Nanobody variants against a Providencia y4mF-family regulator

The target was a y4mF-family transcriptional regulator from Providencia, possibly a single domain of it. The site was a mostly helical surface where phenylalanines and leucines lay among polar and charged residues.

Target sequence: MGYNSISFYAGKFLRKARKEKNMTGKQLAKLMHVSQQQISRYENGRTSLTLEQLSQLLFFLDKSWGELI

Starting nanobody (118 residues): EVQLVESGGGLVQPGRSLTLSCAASGFTSGINAVGWYRQAPGKQRELVAAIAGGVIVAADSVKGRFTISRDNAKNSIYLQMNSLRPEDTALYYCAALLRVYGGGITYWGQGTQVTVSS

This is the structural model for those sequences.
Amino acid sequence: MGYNSISFYAGKFLRKARKEKNMTGKQLAKLMHVSQQQISRYENGRTSLTLEQLSQLLFFLDKSWGELI
Amino acid sequence: EVQLVESGGGLVQPGRSLTLSCAASGFTSGINAVGWYRQAPGKQRELVAAIAGGVIVAADSVKGRFTISRDNAKNSIYLQMNSLRPEDTALYYCAALLRVYGGGITYWGQGTQVTVSS
């Protein structure tokens, strides 16, 4: 367990949340004003997220900060 | 204190229209995004429509029928619902993402019930 980065944990949480909502990566990309490829990078832990970006993702996916931590 | 208060719900027949309103107050910093969510009995809450950064997005199930708008002068958010169907029956929530501490916190209203039935 000590091998996962915070980015991988957050990315997996976000992907699970998006799939629970039956939302496509394309739909989430529109909300975030980014490419579908950038959503994939967020979800796979390939890039870091700012607090503002993470807040927006939680808002669109109907998740709280408490569920992420 | 931040408050979101929804109104305009009710019982309507299929094919009719409703306008939901959300009055927002107590915001001391900018609103990053606004949206309407709904939750039908036994289902998880889903995003219906949102405005973020001047862009409007709506769920595929309501595209062409529901329109989100906001009036910044009145701090009000609206959902115009046309051609209502029984499957639109749900508790509708107004939500706003307030910018704080370099990130954001989501505030929710109490919800307003929309029931579409013959």
């Amino acid at each position: 367990m000590g091998y996962n980065s915070i980015s991988f944990y957050a990315g997996k949480f976000l992907r699970k949340a998006r799939k629970e909502k039956n939302m496509t990566g394309k739909q989430l990309a529109k909300l975030m004003h980014v490419s579908q490829q950038q959503i994939s990078r967020y979800e796979n832990g390939r890039t870091s997220l700012t607090l503002e970006q993470l807040s927006q993702l939680l808002f669109f996916l109907d998740k709280s900060w408490g569920e992420l931590i | 204190e931040v408050q979101l208060v929804e109104s305009g719900g009710g019982l309507v027949q299929p094919g009719r229209s409703l306008t939901l309103s959300c009055a927002a107050s107590g915001f001391t910093s900018g609103i990053n995004a606004v949206g309407w969510y709904r939750q039908a009995p036994g289902k998880q809450r889903e995003l219906v429509a949102a405005i973020a950064g001047g862009v409007i997005v709506a769920a595929d199930s309501v595209k062409g029928r529901f329109t989100i708008s906001r009036d910044n002068a009145k701090n009000s958010i609206y959902l115009q619902m046309n051609s209502l169907r029984p499957e639109d029956t749900a508790l509708y929530y107004c939500a706003a993402l307030l910018r704080v501490y370099g990130g954001g916190i989501t505030y929710w209203g109490q919800g307003t019930q929309v029931t579409v039935s013959s």

Every structure and change in binding described here was computed, not measured. Residues are numbered sequentially along each chain, not by an antibody scheme.

Trial 1 combined V34W, V57W and L97I. In CDR1, V34 grazed target F59; V57 in CDR2 lay against target K30 and L31; and L97 in CDR3 rested on target S55, Q56 and F59. The swaps were predicted to weaken binding. No reliable pose emerged, and no single swap could be blamed.

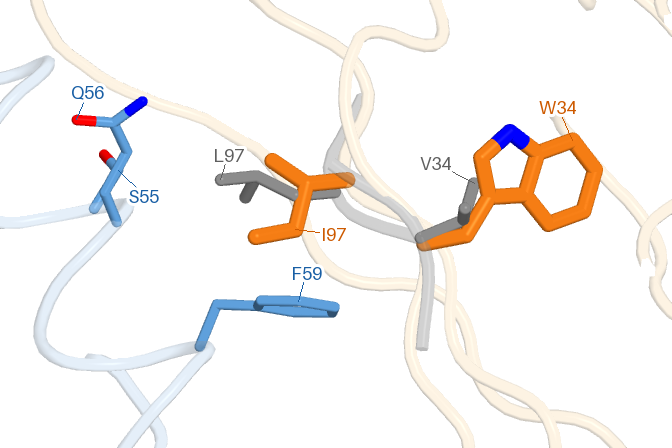
L97I and V34W near target S55, Q56 and F59, with old side chains gray, new ones orange and target residues blue. Only one of the repeated predictions is pictured each time, with dashes for its possible hydrogen bonds; the discussion ignores those that don't recur across predictions.

Trial 2 made G104N in CDR3, where the glycine backbone hydrogen-bonded to target S55 and W65. The predicted effect was negative. The pose was uncertain, but a side chain may have hindered that close backbone approach.

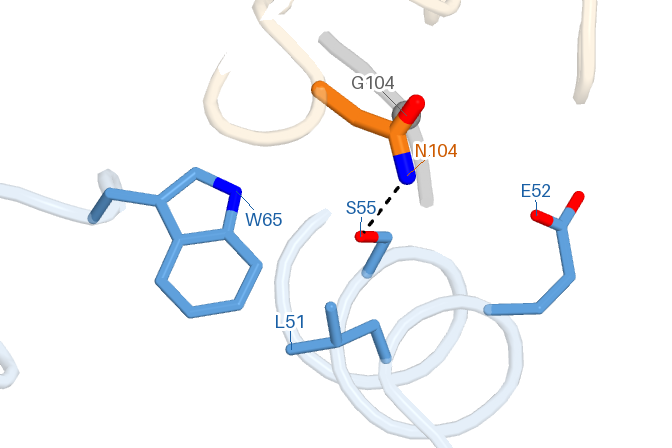
G104N with target L51, E52, S55 and W65.

Trial 3 brought together A33R, A52K and Y101I, one per CDR. A33 touched target F59, A52 met target F60 and bonded through its backbone to target H33, and Y101 skimmed target L51. The modelled interaction got much weaker, with no dependable pose. Long, charged side chains may have fitted poorly beside the phenylalanines, though no swap was tested alone.

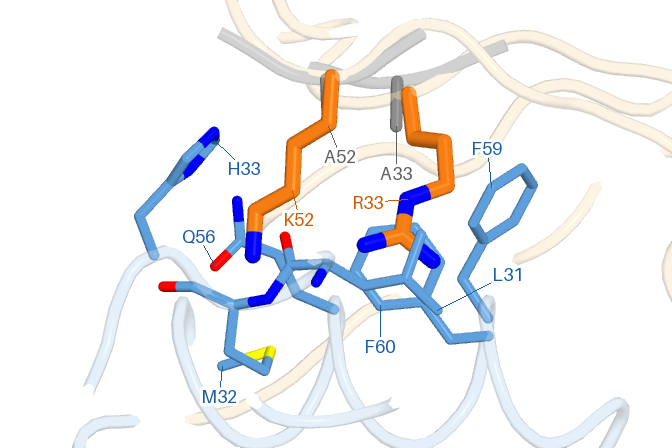
A52K and A33R near target H33, F59 and F60.

Trial 4 tested T106W at a CDR3 position resting on target F59. It was predicted to weaken binding greatly. Without a trustworthy pose, crowding by the indole ring remained a guess.

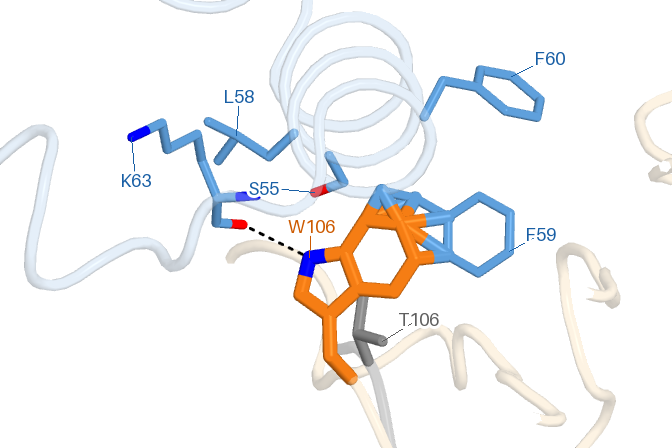
T106W near target S55, L58 and F59.

Trial 5 made N32S in CDR1, replacing an asparagine hydrogen-bonded to target E52 and Q56. Predicted binding was essentially unchanged, and the start remained the working design. Serine kept no steady contact, suggesting that those bonds added little, perhaps because water could replace them.

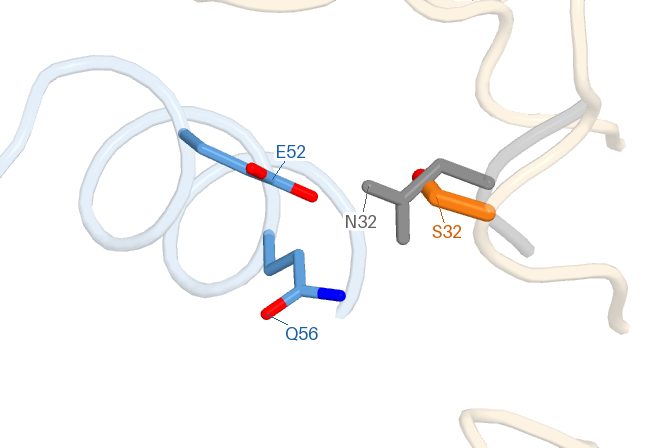
N32S with target E52 and Q56.

Trial 6 made A52S, at the CDR2 alanine beside target F60 and H33. The predicted effect was positive, and this became the working design. Serine kept both contacts, touched target L31 and hydrogen-bonded to its backbone. A small hydroxyl probably supplied a polar partner without crowding. Nearby, binder A50 gained contact with target F60, while binder L47 left target L31.

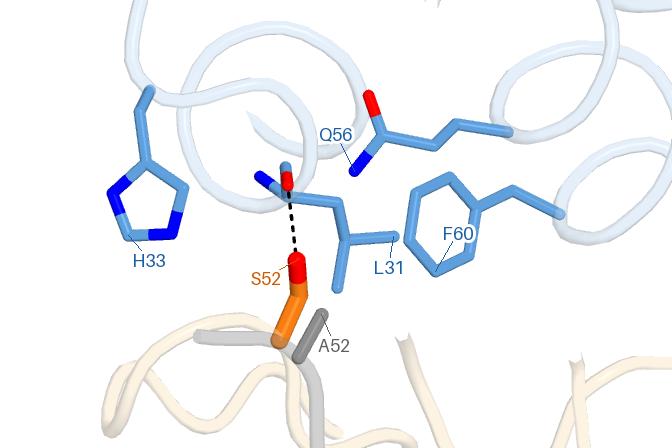
A52S with target L31, H33, Q56 and F60.

Trial 7 added A33D, A50W and G104S. A33 now touched target F59 and F60, A50 in CDR2 touched F60, and the G104 backbone bonded to target S55. The modelled interaction got weaker. In a shifted pose, W50 spread over target L31, F59 and F60, but D33 left the phenylalanines and S104 lacked the backbone bond. Those losses may have outweighed the added packing; a carboxylate is costly to bury against aromatic rings.

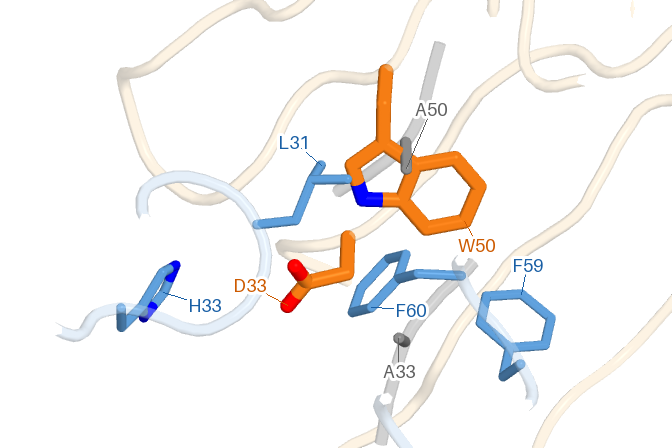
A50W and A33D with target L31, H33, F59 and F60.

Trial 8 combined A33N, G53S and G102S. A33 sat on the target's phenylalanine pair, while G53 in CDR2 and G102 in CDR3 only brushed target H33 and L51, respectively. The set was predicted to strengthen binding greatly, and all three swaps joined S52 in the working design. N33 lay against both rings, S53 still only brushed H33, and S102 formed a backbone-to-backbone hydrogen bond with target E52. Binder S52 gained another bond to target H33, while binder N32 lost its bonds. The loops may have seated better, but this trial could not divide the credit.

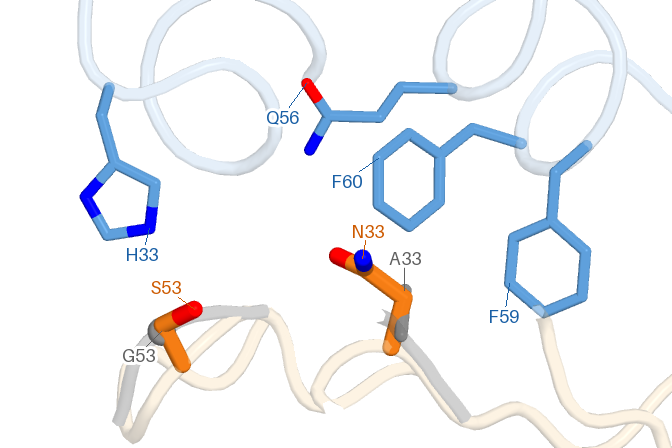
A33N and G53S with target H33, Q56, F59 and F60.

Trial 9 tried V34W, V57I and L97S. V34 grazed target F59, V57 covered target Q27, K30 and L31, and L97 spanned target S55, Q56 and F59. The predicted effect was strongly negative. W34 gained nothing, I57 traded Q27 and K30 for target F60, and S97 kept only F59. Lost packing was a plausible cause, though the swaps were not separated.

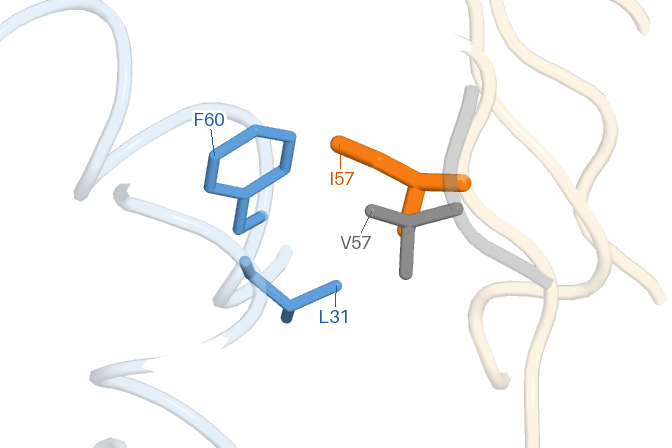
V57I with target L31 and F60.

Trial 10 made N33A, returning the residue on target F59 and F60 to alanine while keeping the serines. The modelled interaction got much weaker. The pose shifted, and binder residues 33 and 50 both lost target F60; the return of binder N32's hydrogen bonds did not compensate. Asparagine thus mattered in this background, probably by holding the loops against both rings.

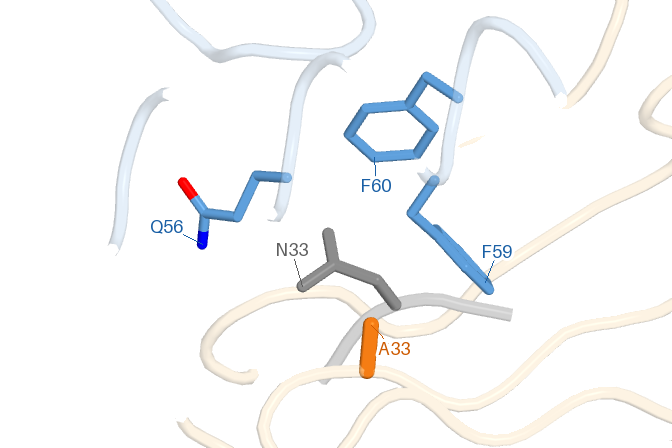
N33A with target Q56, F59 and F60.

Trial 11 combined S52R, V57P and A96L. S52 bonded to target L31 and H33, V57 lay on target Q27, K30 and L31, and A96 in CDR3 scarcely reached target F59. The swaps were predicted to weaken binding sharply, and no credible pose resulted. Arginine may have overfilled the serine's space, or proline may have distorted CDR2.

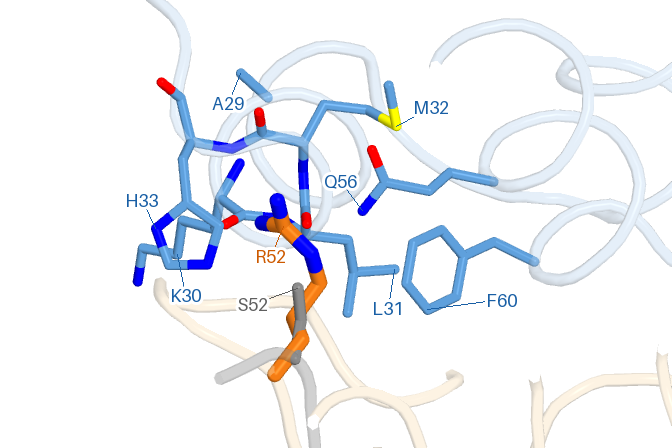
S52R near target L31, H33 and F60.

Trial 12 made A50F, where the alanine methyl met target F60. The predicted effect was strongly negative. The complex could not be placed reliably. A rigid ring may not have suited the existing pose, although tryptophan had found room here in the shifted pose of trial 7.

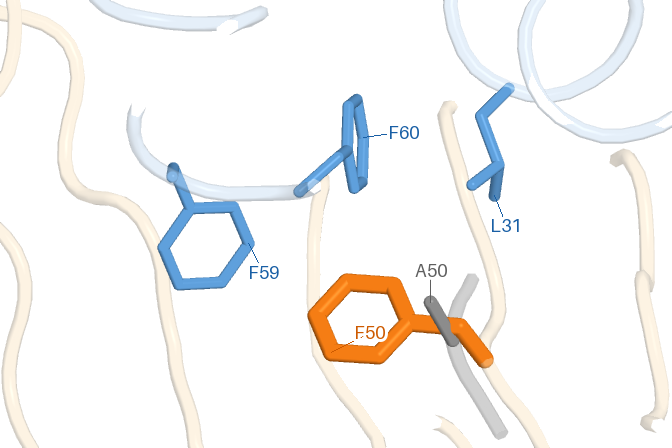
A50F with target L31, F59 and F60.

Trial 13 tested N32I, at a position by then lacking steady target contact. The modelled interaction got weaker. Isoleucine reached target E52 and Q56, but binder N33 lost target F60, and framework Q44 and R45 lost packing against target K21 and D62. The new contact seemed to come at the expense of more useful ones.

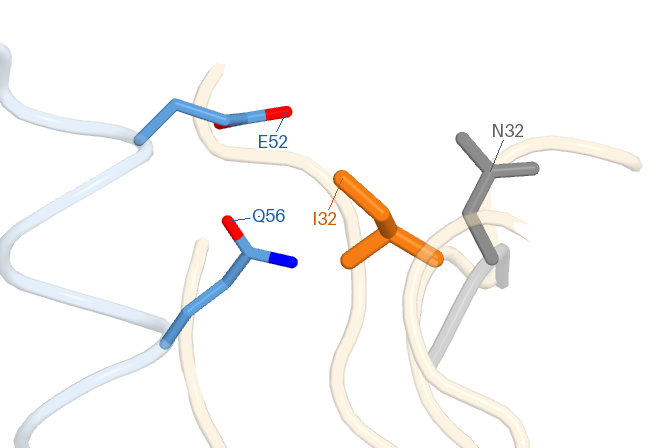
N32I with target E52 and Q56.

Trial 14 made L97Y, at the leucine lying across target S55, Q56 and F59. It was predicted to weaken binding. Tyrosine kept those contacts and hydrogen-bonded to S55 and the Q56 backbone, so local contacts did not explain the result. Binder Q44 lost its bond to target E20 and its packing against target K21, hinting at a cost elsewhere.

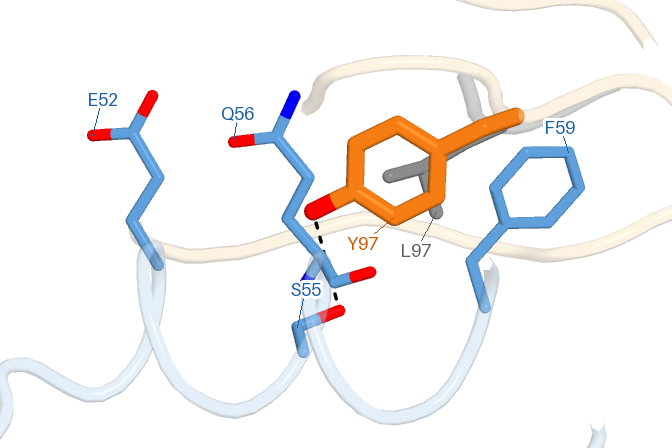
L97Y with target E52, S55, Q56 and F59.

Trial 15 put G35Y into CDR1, where glycine lightly touched target F59. The modelled interaction got far weaker. No reliable pose was available, but this position probably lacked room for a ring.

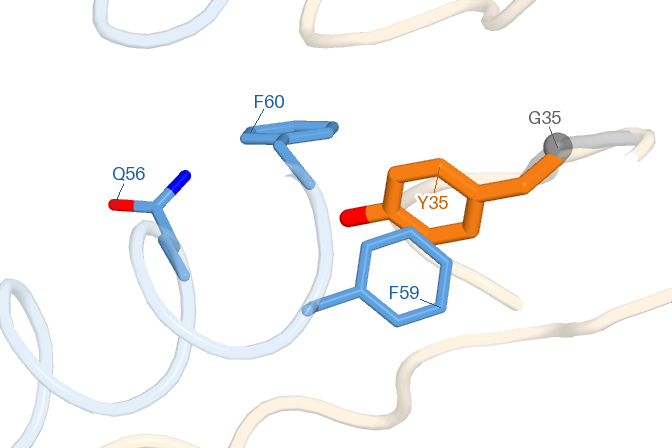
G35Y with target Q56, F59 and F60.

Trial 16 made V57W alone, replacing the valine on target Q27, K30 and L31. The predicted effect was negative. Tryptophan reached target M23 and bonded to the Q27 backbone, but left K30. Binder A58 lost its backbone bond to target Q27, and binder A50 lost target F60, suggesting that the larger group displaced its neighbours.

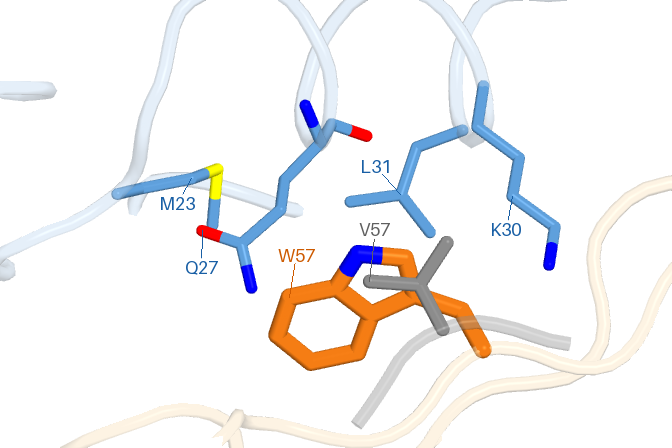
V57W with target M23, Q27, K30 and L31.

The best design overall was that of trial 8, carrying A33N, A52S, G53S and G102S. It was predicted to bind much more strongly than the start, with a confidently modelled interface.

Final sequence: EVQLVESGGGLVQPGRSLTLSCAASGFTSGINNVGWYRQAPGKQRELVAAISSGVIVAADSVKGRFTISRDNAKNSIYLQMNSLRPEDTALYYCAALLRVYSGGITYWGQGTQVTVSS

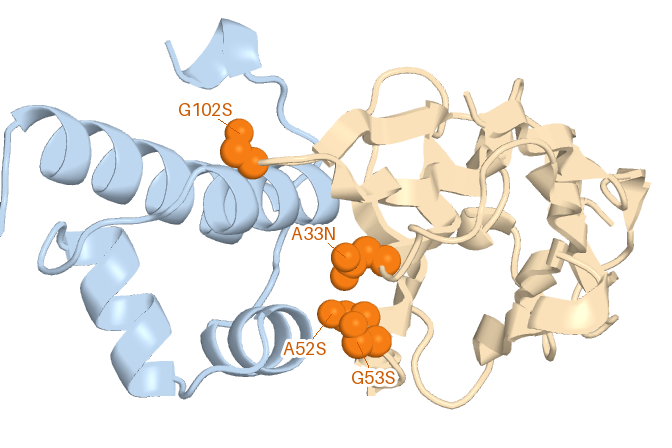
The final complex, with the target pale blue, the binder pale orange and side chains differing from the start as orange spheres.

The predictions favored compact side chains around target F59 and F60: asparagine at binder position 33, alanine at 50, leucine at 97 and threonine at 106. Beside them, they favored a small hydroxyl at binder 52 for target L31 and H33, and valine at binder 57 for target Q27, K30 and L31. In the preferred model, CDR3 held target E52 through an R99 salt bridge and the S102 backbone, and target S55 through the G104 backbone. Framework Y37, R45 and W108 met target D62, and framework Q44 met target E20 and K21, though these positions were never varied.

The predictions disfavored aromatic replacements at binder 35, 50, 57, 97 and 106, isoleucine at 32, asparagine at 104, and combinations placing a charge at 33 or 52. Overall, they favored small polar additions that preserved the fit around the phenylalanines over bulky groups that gained local contacts while losing others.